The target was thiosulfate sulfurtransferase from Bacillota.

Target sequence: MKRDLKEVQIIDTREKDEYDGAVKYGEKIGGHIPEAINIPFSTLFNDNGTLKSNSDIETILTEAGITKDKKVVSYCTAGIRSAYMTIVLEMLGYSDSLNYDDSFYSWAASSSSEVIK

Starting minibinder sequence: HNYHISNWSFLRAYMPEEPELEERNGKPSAEERRRNREAALRAYRLVQKGSEESAKEAIRLLRENGLYYMADFFREEFGL

Backbone model:
């Protein structure tokens, strides 16, 4: 398999403070998975709570450096927000999107896992 | 005959912690959530084809996979 971390795009769908190291939910350690790009799930919604337009969301993704030519893996703390992110990515044509269902809880619990910040 | 559903309406109807699944089986496992997500996306792609026949197939597929809330939501939206 030619795919590795450098060929996979990882989205951390948590809020920025969690991405930067805050521990809010009993994680073993704060931070994010190496190479993960923070796109808080909340930024996909308008102030009135509706989902942003396809073009607005695509702008958010492209400005974050997410491209359609590589696989995307999304995670959050427990895999719920990131499951919604995976659906959104598929609806916008980011095919072969995956959810890391165990998310940061599982990653942070492993003594061999590298965490940034 | 309008068989279109917005991405917001689809996303809102999608529930990875399905109430019907929780009632019957407790919280769904990660594998069950993955299967539900895949079934929901197959139904989404069927609805995007825009025909009554593909909309009916999407509803049937959702029911076959236990996604009753989504199936009922689409049926009501499409008048089926």
């Amino acid at each position: 398999m030619k795919r590795d971390l450098k060929e996979v795009q990882i989205i951390d769908t948590r809020e920025k403070d969690e991405y930067d190291g805050a521990v809010k939910y009993g994680e073993k350690i704060g931070g994010h998975i190496p190479e993960a790009i923070n796109i808080p799930f909340s930024t996909l919604f308008n102030d009135n709570g509706t989902l942003k337009s396809n073009s607005d969301i695509e702008t958010i993704l492209t400005e974050a450096g997410i491209t359609k030519d590589k696989k995307v893996v999304s995670y959050c703390t427990a895999g719920i927000r990131s499951a919604y992110m995976t659906i959104v990515l598929e609806m916008l044509g980011y095919s072969d999107s995956l959810n890391y269902d165990d998310s940061f809880y599982s990653w942070a619990a492993s003594s061999s896992s590298e965490v940034i910040k | 005959h309008n068989y279109h559903i917005s991405n917001w309406s689809f996303l809102r109807a999608y529930m990875p912690e399905e109430p019907e699944l929780e009632e019957r089986n407790g919280k769904p496992s990660a594998e069950e959530r993955r299967r539900n997500r895949e079934a929901a996306l197959r139904a989404y792609r069927l609805v995007q084809k825009g025909s009554e026949e593909s909309a009916k197939e999407a509803i049937r597929l959702l029911r076959e996979n236990g996604l009753y809330y989504m199936a009922d939501f689409f049926r009501e939206e499409f008048g089926l």

All structures, and the effects of each sequence change, were inferred computationally rather than measured.

## Mutant 1: N7→V + A30→R

In the N7→V + A30→R mutant, predicted recognition of the target was far poorer than in the starting design, which remained the reference. Binder N7, in helix 1, had hydrogen-bonded to target N54 and packed against target M91, while A30, in helix 2, had rested on target D101. The mutant could not be placed reliably on the target. Valine cannot form that side-chain hydrogen bond, and arginine may have been too bulky despite its complementary charge, but the two effects could not be separated.

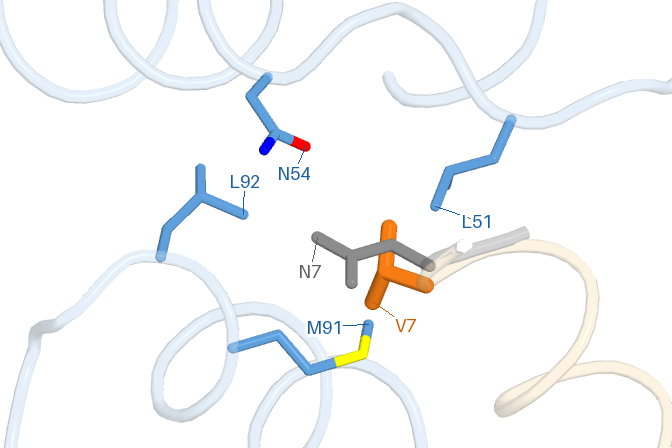
N7→V laid onto the earlier pose, with the old side chain in gray, the new one in orange and target L51, N54, M91 and L92 in blue. Throughout, dashed lines are the polar contacts of just the one model drawn; only those that persist from model to model count as bonds in the text.

## Mutant 2: N7→F

For N7→F, the predicted effect on binding was strongly unfavorable, and the swap was discarded. No dependable binding mode emerged. Phenylalanine might suit the hydrophobic target M91, but it offers no hydrogen bond to target N54 and needs much more room. The position appeared to call for a small polar side chain.

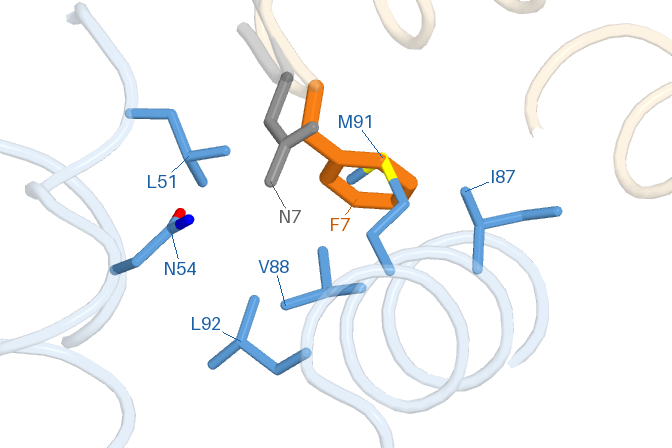
N7→F laid onto the earlier pose, near target L51, N54, I87, V88, M91 and L92.

## Mutant 3: R45→L

The R45→L mutant was built from the reference and was predicted to be much the weaker binder, so it was set aside. Binder R45, in helix 2, had only grazed target E90, yet without it the placement of the binder became uncertain. So light a contact did not explain the size of the loss, although a positive charge near the glutamate may have mattered.

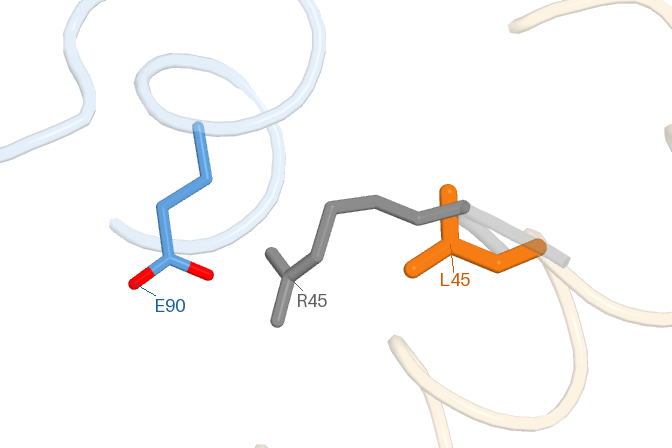
R45→L beside target E90.

## Mutant 4: H4→N + N7→P + Y44→L

Relative to the reference, H4→N + N7→P + Y44→L was expected to render the binder far less potent, and it was not retained. Binder H4 lay in a loop without persistent target contact, whereas N7 and Y44 (helix 2) had both packed against target M91. No credible complex was obtained. Proline removes the amide that bonded to target N54 and can distort a helix, and leucine has less reach than tyrosine, so either could have contributed.

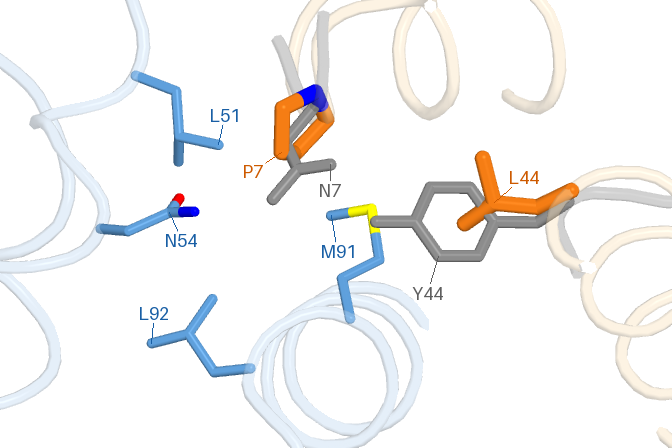
N7→P and Y44→L laid onto the earlier pose, near target L51, N54, M91 and L92.

## Mutant 5: S9→R + A30→S

The S9→R + A30→S mutant was predicted to bind more tightly than the reference and replaced it. Binder position 9, in helix 1, made no lasting target contact with either side chain. S30 preserved the packing of alanine against target D101 and added a hydrogen bond to it, and binder R33 also came to pack against D101. A small hydroxyl group is a natural partner for a nearby carboxylate, making S30 the plausible source of the gain, though it was not tested alone.

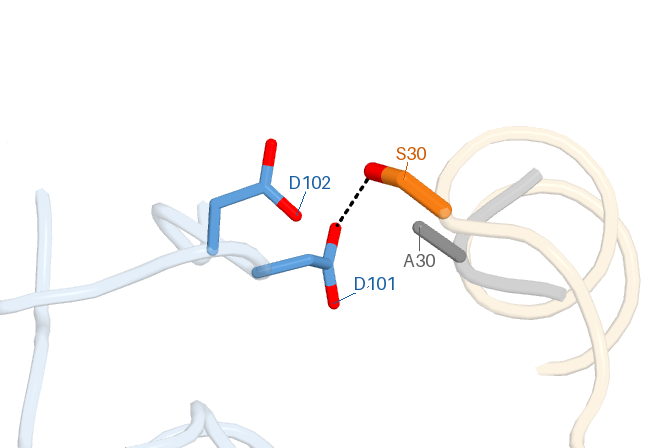
A30→S beside target D101 and D102.

## Mutant 6: Y14→H

With Y14→H, modelled recognition of the target fell far below that of the reference, which was kept. Binder Y14, in helix 1, had packed against target A83, Y84 and I87 and formed a hydrogen bond to Y84 involving the backbone. The mutant lacked a well-defined pose. The smaller, more polar histidine ring probably covered this largely hydrophobic patch less well.

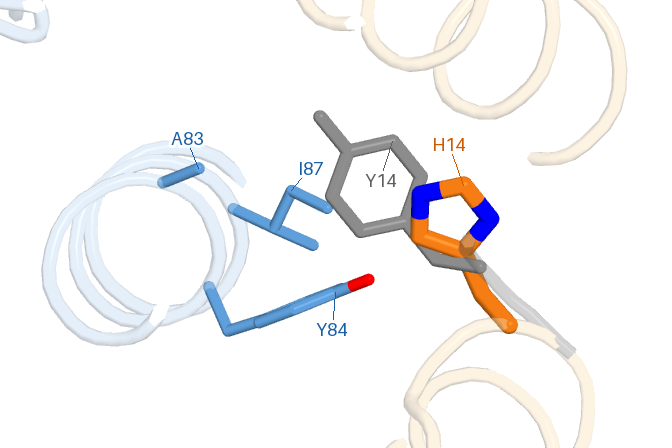
Y14→H beside target A83, Y84 and I87.

## Mutant 7: Y44→L

For Y44→L alone, the computed verdict on binding was strongly unfavorable, and the tyrosine was retained. Its packing against target M91 gave way to a complex that could not be modelled reliably. Methionine sits well against aromatic rings, and the shorter, branched leucine apparently could not substitute despite being hydrophobic. This swap might by itself have accounted for the loss in mutant 4.

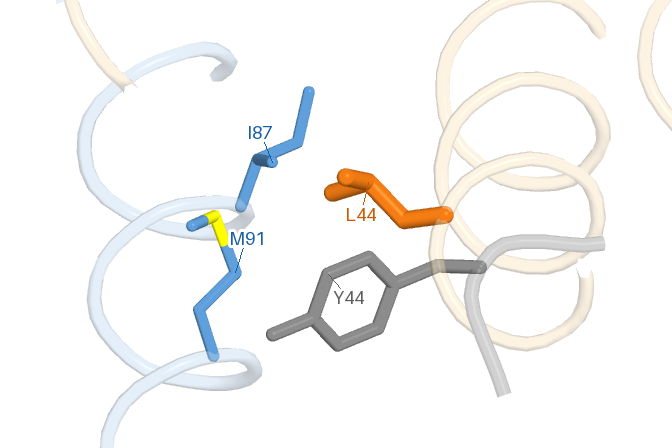
Y44→L beside target I87 and M91.

## Mutant 8: P16→Y + L41→N

Built from the reference, P16→Y + L41→N was the weaker binder in the prediction and was not carried forward. Binder P16, in helix 1, had packed against target A83 and Y84, while Y16 made no sustained contact. In helix 2, N41 still met target I87 and E90 as leucine had, but a polar amide is a poorer match for isoleucine.

Helix 1 contacts also shifted. Binder N7 gained packing on target L51 and a hydrogen bond to the target K52 backbone, and binder M15 reached target F41, but binder L11 lost target F45 and V88. Poorer hydrophobic packing may have outweighed the additions, though neither swap was isolated.

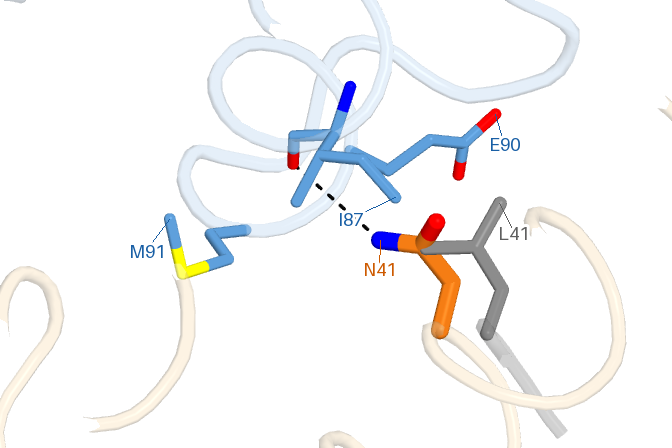
L41→N beside target I87, E90 and M91.

## Mutant 9: P16→A

P16→A was expected to make the binder more potent than the reference, and this mutant became the new reference. Alanine gave up the contacts of proline with target A83 and Y84, and binder L11 lost its contact with target I87, but binder E18 gained a hydrogen bond to target Y84. Removing proline may have let helix 1 relax into a better position. Because mutant 8 had also shed these proline contacts, its decline more likely reflected L41→N or the bulk of tyrosine.

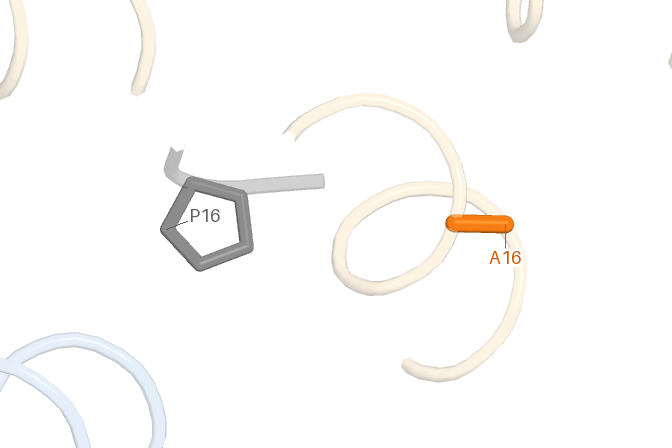
P16→A with the old binder laid onto the new pose and no target residue close enough to be drawn.

## Mutant 10: P28→L + K49→E + M70→L

The P28→L + K49→E + M70→L mutant was predicted to bind less tightly than the reference and was dropped. These binder positions, in a loop, helix 2 and helix 4 respectively, had no regular target contact before or after. The contacts therefore did not explain the decline, which might have arisen from the charge reversal or from changes within the binder's fold.

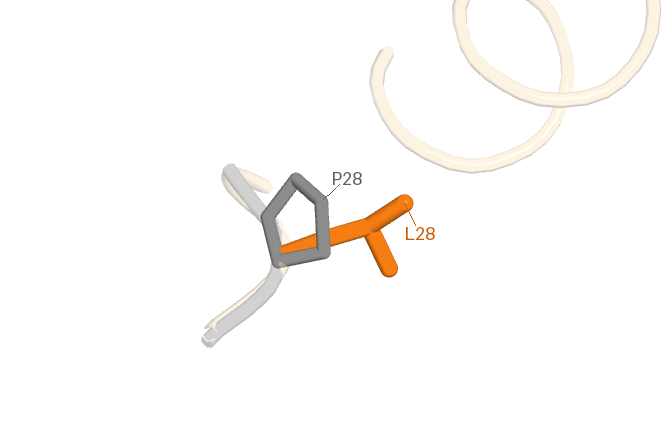
P28→L, with no target residue close enough to be drawn.

## Mutant 11: R63→K

In the R63→K mutant, computed recognition of the target was about equal to that of the reference, and the swap was not adopted. It conserved the positive charge at a helix 3 position where neither side chain engaged the target. Binder L11 regained contact with target I87 without evident benefit.

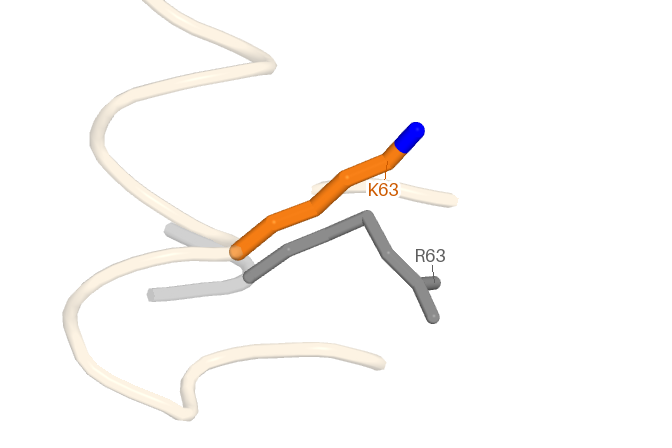
R63→K, with no target residue near enough to be shown.

## Mutant 12: H1→Q + P19→G + E32→A

For H1→Q + P19→G + E32→A, the predicted effect on binding was favorable, and the mutant became the reference. None of these binder positions, at the N terminus, in helix 1 and in helix 2 respectively, held a steady target contact before or after. The gain was thus unexplained by contacts. Replacing another helix 1 proline or removing a negative charge could have helped indirectly, but no single swap could be credited.

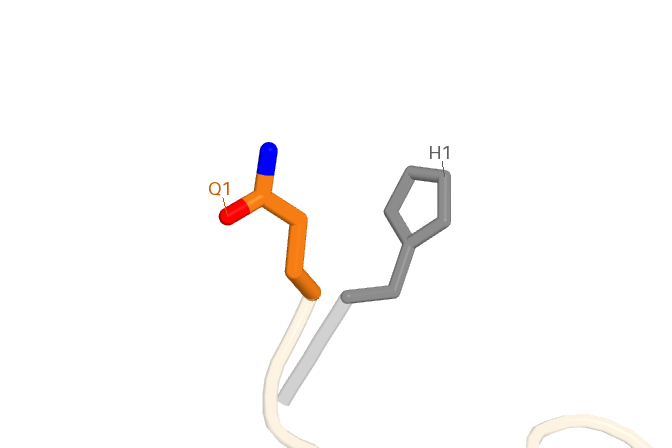
H1→Q, with no target residue close enough to be drawn.

## Mutant 13: F10→I + L11→M + E18→Q

Derived from the reference, F10→I + L11→M + E18→Q was predicted to be by far the weaker binder and was not kept. All three swaps altered the binding face of helix 1. Binder F10 had packed against target I87 and M91, binder L11 against target F45, L51 and Y84, and binder E18 had both touched and hydrogen-bonded to target Y84. No reliable pose remained. Although each swap was fairly conservative, together they suggested that side-chain shape, and perhaps charge, mattered here beyond general hydrophobicity.

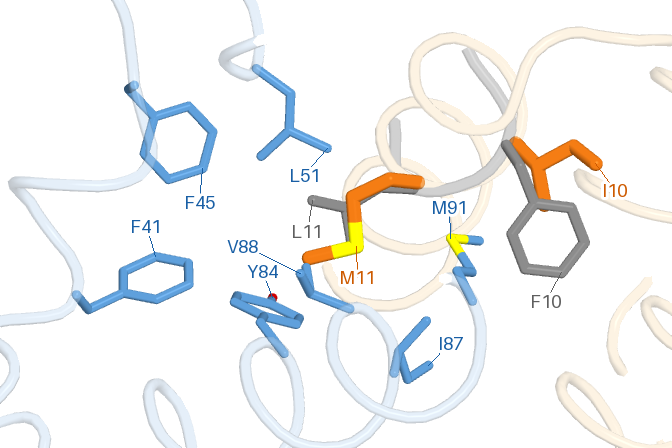
L11→M and F10→I among target F41, F45, L51, Y84, I87, V88 and M91.

## Mutant 14: N7→D + Y14→M + R37→Q

N7→D + Y14→M + R37→Q was expected to leave the binder far less potent than the reference, which stayed in place. Binder N7 had engaged target N54 and M91, binder Y14 target Y84 and I87, and binder R37, in helix 2, target T86 and I87. The mutant had no well-supported position on the target. Aspartate put a charge beside M91, methionine removed an aromatic ring, and glutamine shortened and neutralized the arginine. The first two positions had already proved sensitive, so the cost of R37→Q remained unknown.

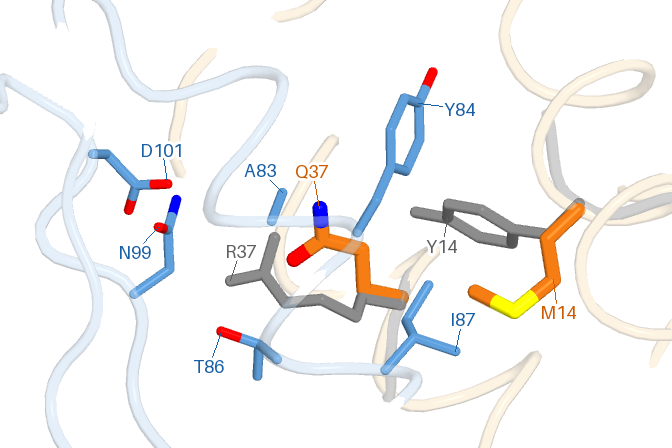
R37→Q and Y14→M laid onto the earlier pose, near target A83, Y84, T86, I87, N99 and D101.

## Mutant 15: L11→K

The L11→K mutant was predicted to bind far less tightly than the reference and was discarded. Binder L11 had nestled against target F45, L51 and Y84, and with lysine no convincing complex was found. Burying a charged amine among these hydrophobic side chains would be costly, which probably explained the loss.

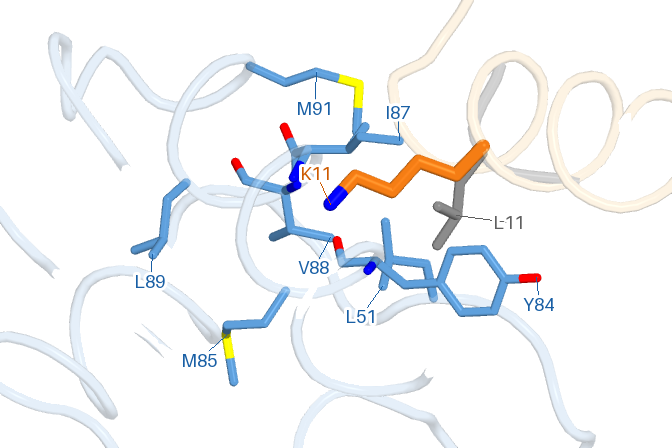
L11→K laid onto the earlier pose, near target L51, Y84, I87, V88 and M91.

## Mutant 16: R9→S + A16→Q + P28→L

In the R9→S + A16→Q + P28→L mutant, predicted recognition of the target roughly matched that of the reference, which was retained. None of the three binder positions made lasting target contact in either design. Binder E18 lost its packing on target Y84, and binder R33 lost a hydrogen bond to the target G79 backbone, with little net effect. Barring compensation among the swaps, this suggested that R9 had added little in mutant 5 and that P28→L was not the main liability in mutant 10.

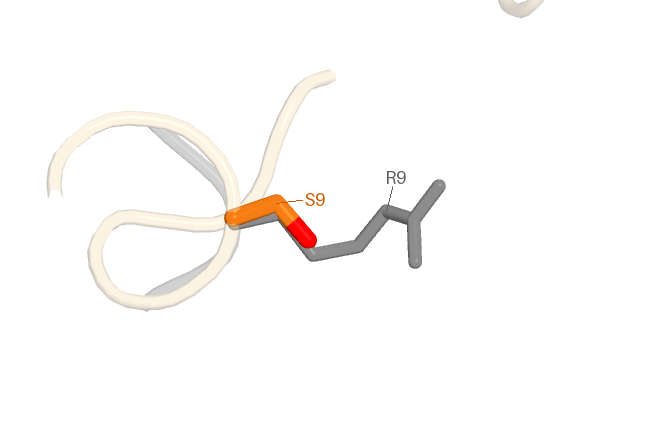
R9→S, with no target residue near enough to be shown.

## Final design and target preferences

The best design overall was mutant 12, carrying H1→Q + S9→R + P16→A + P19→G + A30→S + E32→A. It had a confidently modelled interface and was predicted to bind far better than the starting design.

Final sequence: QNYHISNWRFLRAYMAEEGELEERNGKPSSEARRRNREAALRAYRLVQKGSEESAKEAIRLLRENGLYYMADFFREEFGL

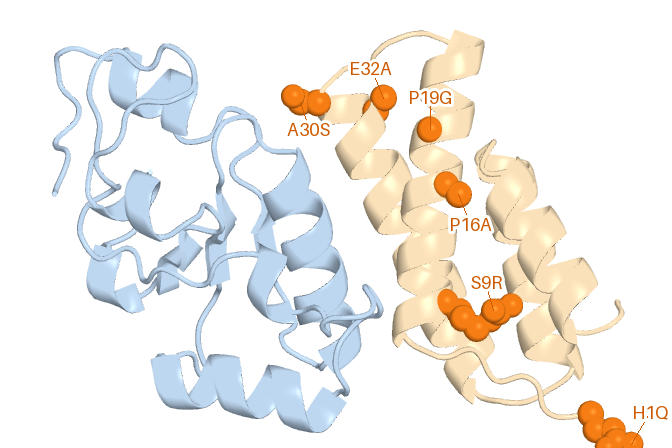
The final complex, with the target in pale blue, the binder in pale orange and side chains that differ from the start as orange spheres.

The predictions favored close hydrophobic coverage of target F41, F45, L51, Y84, I87 and M91. Binder helix 1 supplied aromatic rings at W8, F10 and Y14 and nonpolar chains at L11 and M15, while helix 2 added L41 and the aromatic Y44, with R37 lying against target T86 and I87. Around this patch, the preferred design had a small neutral amide at binder 7 for target N54, glutamate at 18 for target Y84, and S30 and R33 at target D101. R33 formed a salt bridge there and also bonded to the target G79 backbone. Of these binder residues, W8, M15 and R33 were never varied.

The predictions disfavored a bulky hydrophobe at binder 7, a charge at 11, smaller replacements for the tyrosines at 14 and 44, and leucine in place of R45 near target E90. They favored keeping the hydrophobic core of the interface intact and making changes at its margins, such as alanine for proline at 16 and, less certainly, serine at 30.